# Mutating a minibinder against a Dermacoccus DUF1877 family protein

The target was a DUF1877 family protein from Dermacoccus: MIWTAYRMDDTEAQRLVTDLTSTGDAPLQALETLEKFDDERMLDVDKAWHALERLYKQAHAPSPISEGRVPDSEDVVVGHVTPARVTAIAAAMGRITPSILRKGYDAKRFTRDEIYPGIWDEDDVLDVYVMPYDAELREFYAKAAEADEAVIWQLN

The starting design was a 66-residue minibinder: MSPLNEKIYRQFVKRRNKQMAKFKARLEADAKAEGMSFEEYLRKKKRLKRIFTAGDEEYLEYLKRR

In silico complex, binder last:
Amino acid sequence: MIWTAYRMDDTEAQRLVTDLTSTGDAPLQALETLEKFDDERMLDVDKAWHALERLYKQAHAPSPISEGRVPDSEDVVVGHVTPARVTAIAAAMGRITPSILRKGYDAKRFTRDEIYPGIWDEDDVLDVYVMPYDAELREFYAKAAEADEAVIWQLN
Amino acid sequence: MSPLNEKIYRQFVKRRNKQMAKFKARLEADAKAEGMSFEEYLRKKKRLKRIFTAGDEEYLEYLKRR
């Protein structure tokens, strides 16, 4: 499972999330739109999403990964973050240094707690894999907040 | 597999291939900076290889059943 996000005007964001959580052909059409989405307004953090979710939770921040998850979508894991919430998340991320975020990492705890995808026994995985994606995630939210944009995300 | 799940899987593979290439290129640059081959670097760094494939087979099986 990988986590991807897209920053856009909130009207477009609402339409795409509605389509992704609908029946019929609307989800497939929404995926076609997202496949062609502007790379400059898209983020892919690969499999690092569960580690990042845990680290931000332990730092007592609103989650840049799981905020706005659409409830009652059984086989669909998607979220919609309003412009106001994007601004709040970007501000909270700005108050948390990478050093503070790192203090929440424990390889044995991440293994015990079954943090996806179970690679935490490998050397340097935090610095080589997770923290570079945290840097991209911070920049993505900062740009979205600056533009007064919404964020939609999906876990597929 | 449904048309929707086929699309999800195709996008997953395409995106994974792009991210794996990006990550491998960074590790290859790190290995070169330390004066060793990529294979030697991975051996010394205790198998950073699982990042490339961990959990992918389980996800494919989930999509087939979904």

The site was largely acidic, with hydrophobic patches. The binder's long first helix ran from target Leu28 and Leu31, past Ile2 and Asp46, to Val128 and Tyr129. Its third helix met target Lys47 and the loop from Gly118 to Glu122. All structures and binding effects described here were computed, not measured.

Each mutant was made from, and compared with, the best design so far, called the parent sequence.

## The acidic loop and the first helix

L48K, in the third helix, underperformed severely in silico. Binder Leu48 had only grazed target Glu122, Asp123, Val125 and Val128, and the mutant could not be placed reliably. Such light contacts did not explain so large a loss.

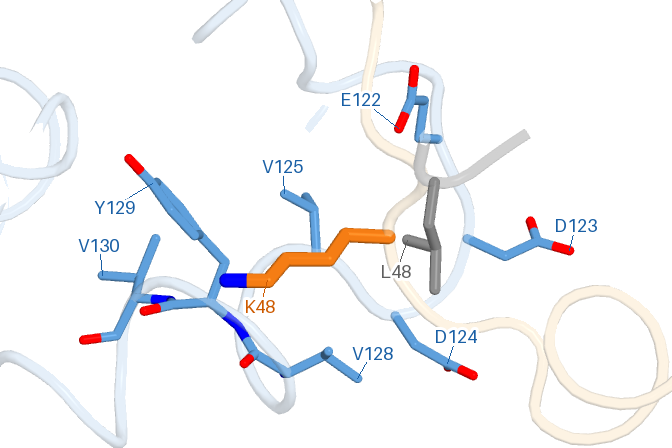
L48K laid onto the parent pose near target Glu122, Val125 and Val128, with the old side chain gray, the new one orange and target residues blue. Each close-up shows one of several predicted models, with close polar atoms joined by dashes; the text goes by what most predictions agree on, which may be fewer bonds.

K45R, in the loop before the third helix, was predicted to be neutral. Arginine kept the lysine's salt bridge to target Asp124, so the two cations appeared interchangeable.

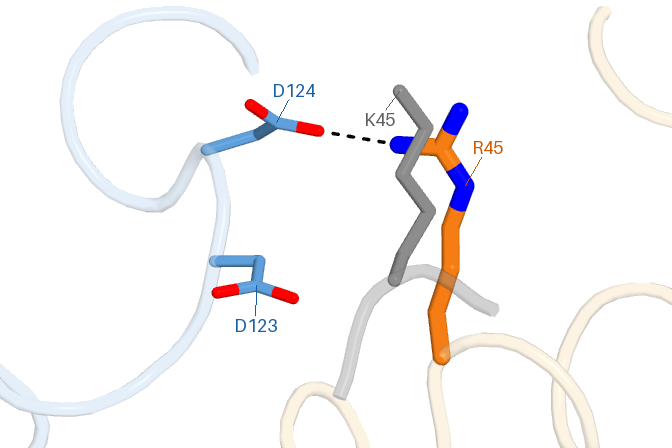
K45R beside target Asp123 and Asp124.

F12Y, in the first helix, increased predicted affinity and was carried forward in the parent sequence. The ring still lay against target Met1 and Ile2, and the tyrosine added a hydrogen bond to target Lys47. Elsewhere, binder Arg47 gained one to the backbone of target Asp121. Adding polar contacts without giving up aromatic packing plausibly accounted for the gain.

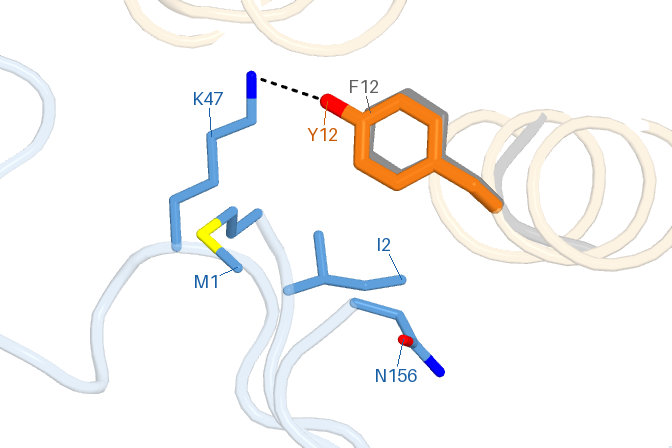
F12Y among target Met1, Ile2 and Lys47.

With K45N, computed binding stayed about level. The shorter, uncharged loop residue lost its salt bridge to target Asp124, but binder Arg47 took up that carboxylate, perhaps compensating.

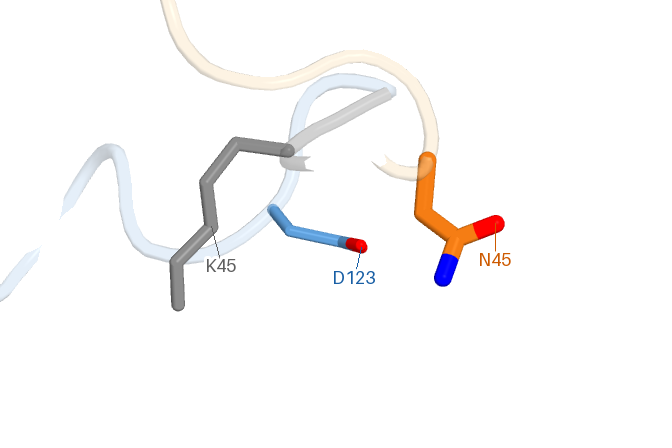
K45N near target Asp123, with the old binder laid onto the new pose.

K7E, early in the first helix, was predicted to be neutral. Glutamate still rested on target Leu28 and Leu31, but now faced its former salt-bridge partner, Glu35, with a like charge. Binder Arg10 and Lys14 paired with Glu35 instead, which may have offset the repulsion.

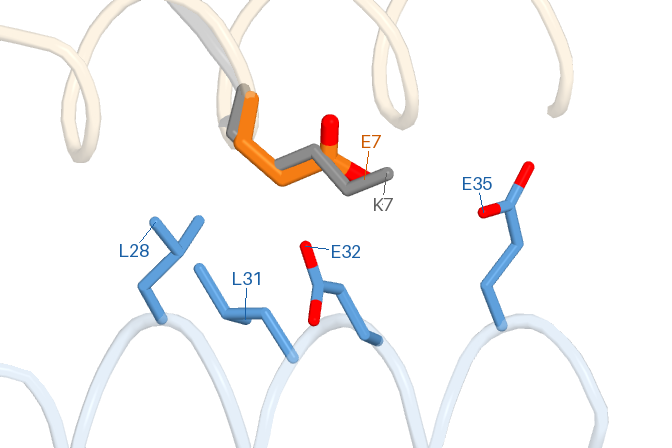
K7E beside target Leu28, Leu31 and Glu35.

K45N+R47K left predicted affinity essentially unchanged. Binder residue 47 gave up its bonds to target Asp121 and, as lysine, supplied the salt bridge to target Asp124 that residue 45 had lost. The acidic surface seemed to accept alternative pairings.

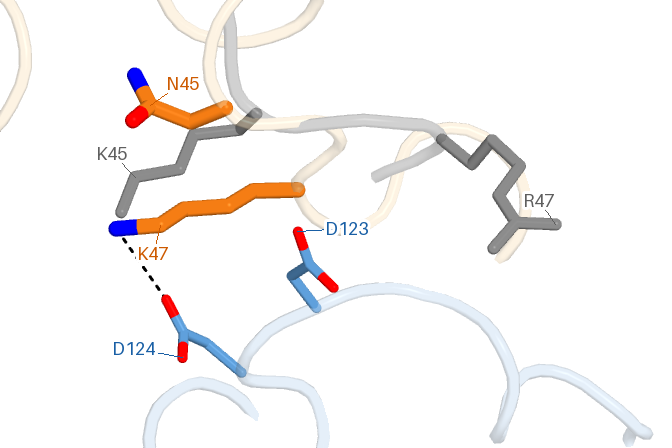
K45N+R47K near target Asp123 and Asp124, with the old binder laid onto the new pose.

## Along the third helix

Computed binding went down with R50L+Y59F. Leu50 kept the arginine's packing and its backbone bond to target Glu122, but lost the salt bridge to Asp121 and the hydrogen bond to the Gly118 backbone. Binder Phe59 stayed on target Asn156 but left Met1. Either mutation could have been responsible.

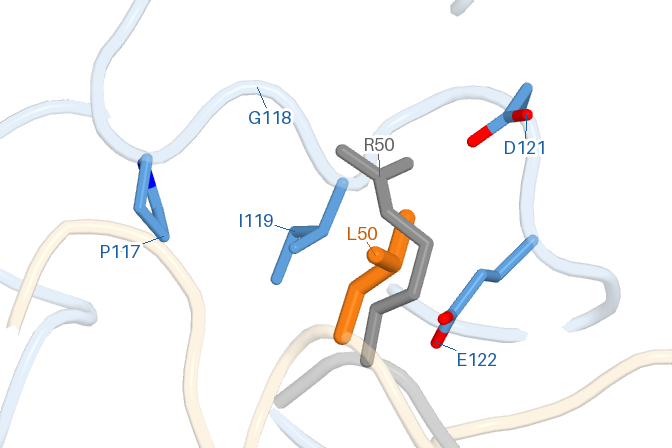
R50L against target Gly118, Ile119, Asp121 and Glu122.

L48K+G55Y was predicted to be deleterious. Both positions had made only glancing contact; now Lys48 formed a salt bridge to target Asp121, and Tyr55 lay against target Tyr116 and Pro117. However, binder Arg47 lost its hydrogen bond to target Asp121, and binder Tyr12 its bond to target Lys47. Given the single mutant, Lys48 was the likelier liability, although G55Y was never tested alone.

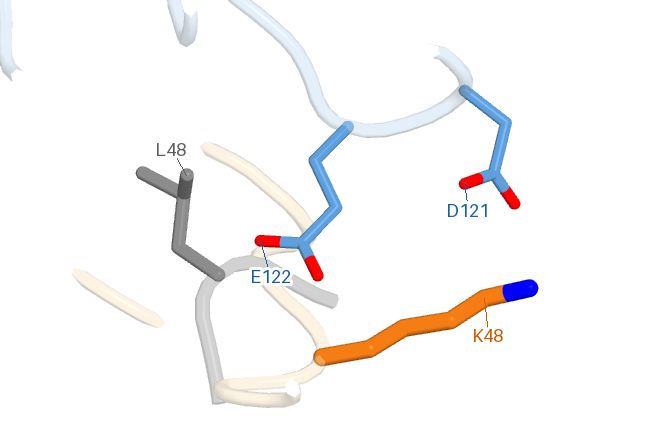
L48K near target Asp121 and Glu122, with the old binder laid onto the new pose.

## The contact face of the first helix

Q11G made little difference to predicted affinity. Glutamine had hydrogen-bonded to the backbone of target Leu31 and leaned on Glu35, whereas glycine made no lasting contact. Those interactions were apparently dispensable.

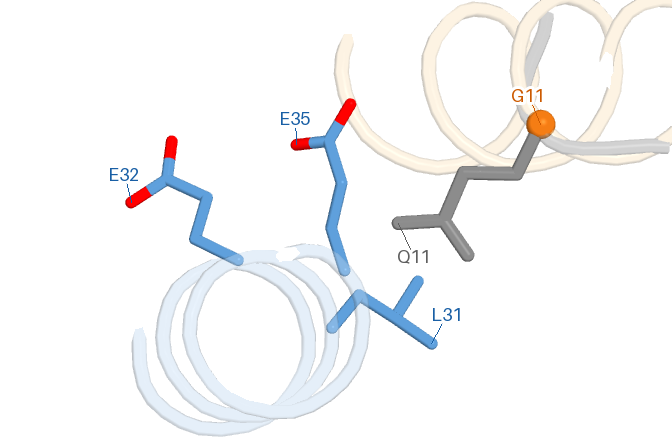
Q11G opposite target Leu31, Glu32 and Glu35.

For L4F+R26E, computed binding fell sharply, and no dependable pose emerged. Binder Leu4 had sat against target Pro27 and Leu28, while binder Arg26 had bonded to the backbone of target Val128 and touched Pro132. The larger ring may have fitted poorly, or the acidic target may have repelled the glutamate; the pair could not separate these explanations.

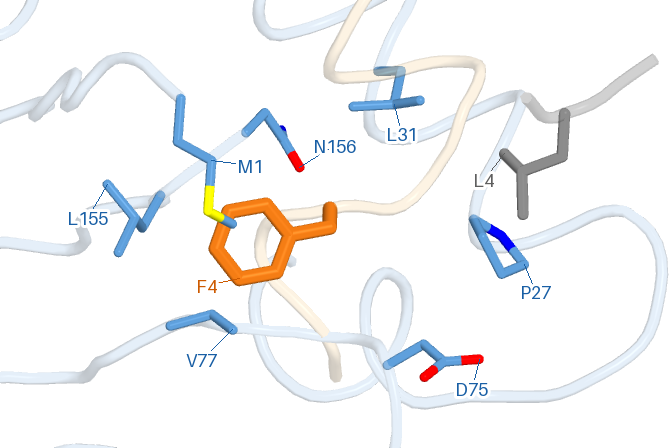
L4F laid onto the parent pose near target Pro27, Leu31 and Asn156.

## Around target Ile119 and Lys47

I51V, in the third helix, performed about like the parent sequence in silico. Valine, one carbon smaller, still reached target Ile119 and Tyr129. Binder Tyr12 lost its hydrogen bond to target Lys47 at no evident cost, a caution against making too much of that bond.

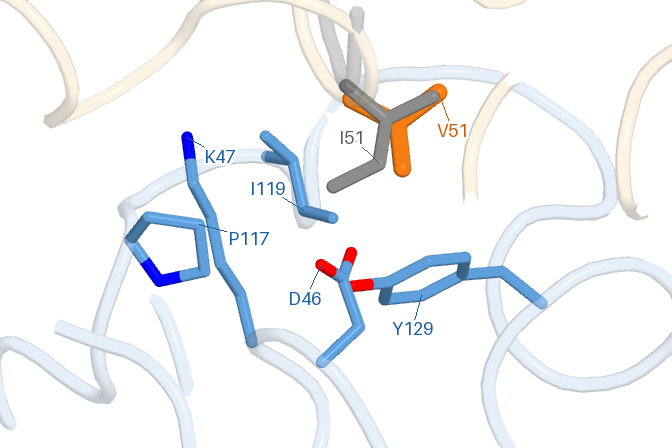
I51V beside target Ile119 and Tyr129.

R47K+R50L was predicted to be neutral. Both binder positions lost their salt bridges to target Asp121 while staying against Glu122. Arg50 was therefore replaceable in this setting, which cast suspicion on Y59F in the earlier pair, although R47K might have compensated here.

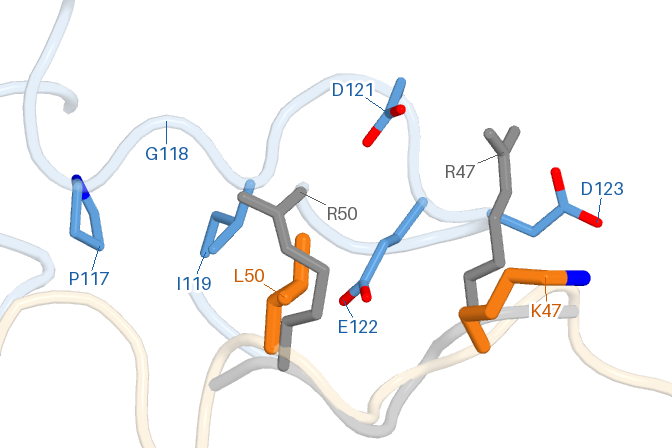
R47K+R50L along target Ile119, Asp121 and Glu122.

Predicted affinity decreased with Y12F+K49E. Phe12 kept its packing against target Met1 and Ile2 but lacked the hydrogen bond to Lys47, and binder residue 49 only brushed target Glu122 before and after. Undoing F12Y probably contributed, though a new negative charge near the acidic loop could also have hurt.

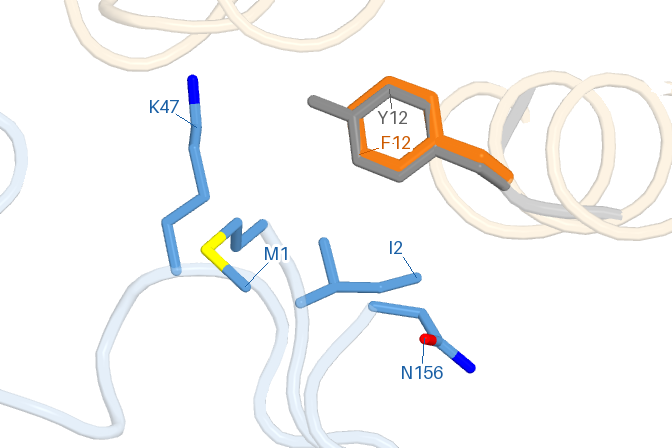
Y12F among target Met1, Ile2 and Lys47.

## The target helix bearing Glu35

K7N left computed binding about where it was. Asparagine stayed against target Leu28, lost Leu31, and replaced the salt bridge to Glu35 with a hydrogen bond. Binder Arg10 again supplied a positive partner for that glutamate.

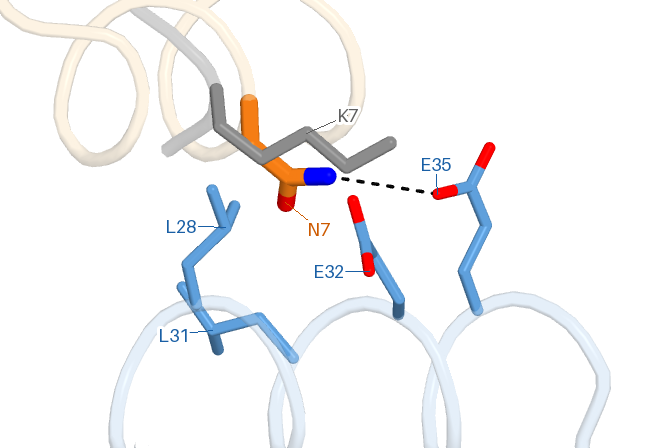
K7N beside target Leu28, Leu31 and Glu35.

K7I roughly matched the parent sequence in silico. Isoleucine retained the packing against target Leu28 and Leu31, while binder Arg10 and Lys14 took over the pairing with target Glu35. Such basic neighbours probably explained why position 7 tolerated acidic, polar and hydrophobic replacements alike.

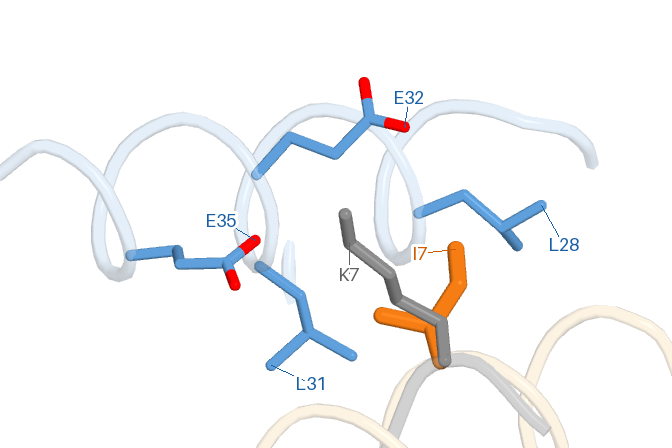
K7I against target Leu28 and Leu31, near Glu35.

## The surface around target Asp124

L48H was predicted to be neutral. Where leucine had skimmed the surface, His48 packed against target Val128 and made a backbone hydrogen bond to Glu122. Since a polar, usually uncharged ring was tolerated, the trouble with lysine may have been its charge or shape.

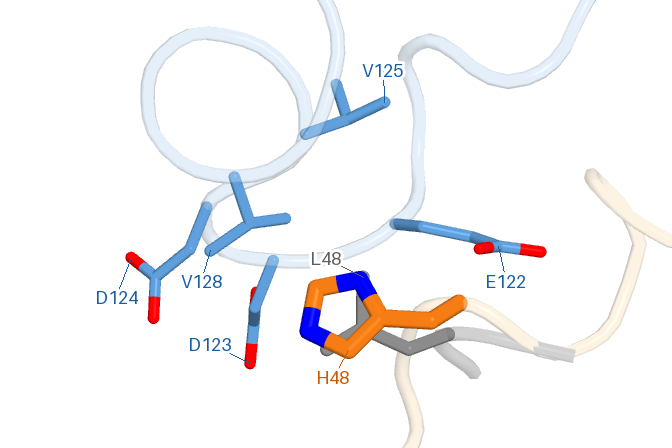
L48H near target Glu122, Val125 and Val128.

E34K+K45N outperformed the parent sequence in silico, and both mutations were kept. Binder Glu34, late in the first helix, had made no stable contact, but Lys34 formed a salt bridge to target Asp124. Residue 45 exchanged its own salt bridge to that aspartate for a hydrogen bond.

The pose also shifted. Binder Lys14 paired with target Glu35, binder Arg15 moved from target Ile2 to Met42, and binder Tyr12 let go of target Met1 and Lys47. Because K45N alone had been neutral, the gain pointed to E34K, plausibly through placing a positive charge where a negative one had faced an acidic target. Whether it needed Asn45 remained untested.

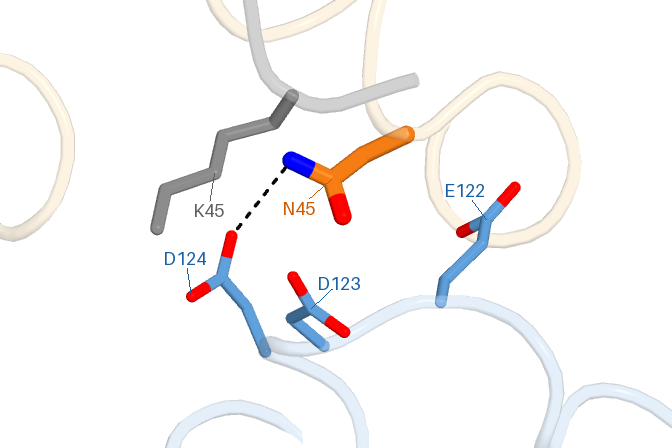
K45N near target Glu122, Asp123 and Asp124, with the old binder laid onto the new pose.

## The whole interface

The best design carried F12Y+E34K+K45N and far outperformed the start in silico, with a confidently predicted interface. Its sequence was: MSPLNEKIYRQYVKRRNKQMAKFKARLEADAKAKGMSFEEYLRKNKRLKRIFTAGDEEYLEYLKRR

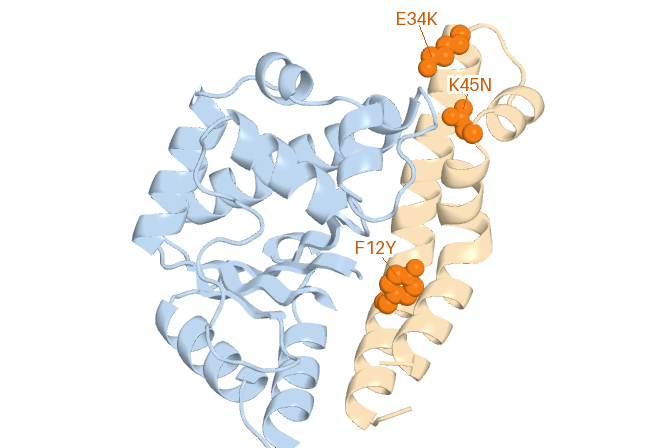
The final complex, with the target pale blue, the binder pale orange and the side chains from F12Y+E34K+K45N as orange spheres.

The predictions favored hydrophobic contacts bordered by positive and hydrogen-bonding side chains. In the final model, binder Leu4 and Ile8 covered the patch around target Leu31, and binder Phe23, Leu27, Leu48 and Ile51 covered the one formed by target Val128 and Tyr129. Binder Tyr12, Tyr59 and Tyr62 gathered at the target's two termini, with tyrosine preferred over phenylalanine at position 12.

Binder Lys14, Arg15, Arg16 and Lys18 met target Glu35, Asp44, Asp46 and Asp39, respectively, and binder Lys34 and Asn45 shared target Asp124. Many interface positions were never mutated, so their importance rested on the modelled contacts alone. Binder positions 7, 11 and 45 were forgiving, and position 51 accepted a smaller aliphatic residue.

The predictions disfavored lysine at binder position 48, along with the pairs L4F+R26E, R50L+Y59F and Y12F+K49E. Even against this acidic target, they favored positive charge only where it was well placed: lysine at position 34, within reach of target Asp124, with position 48 left uncharged.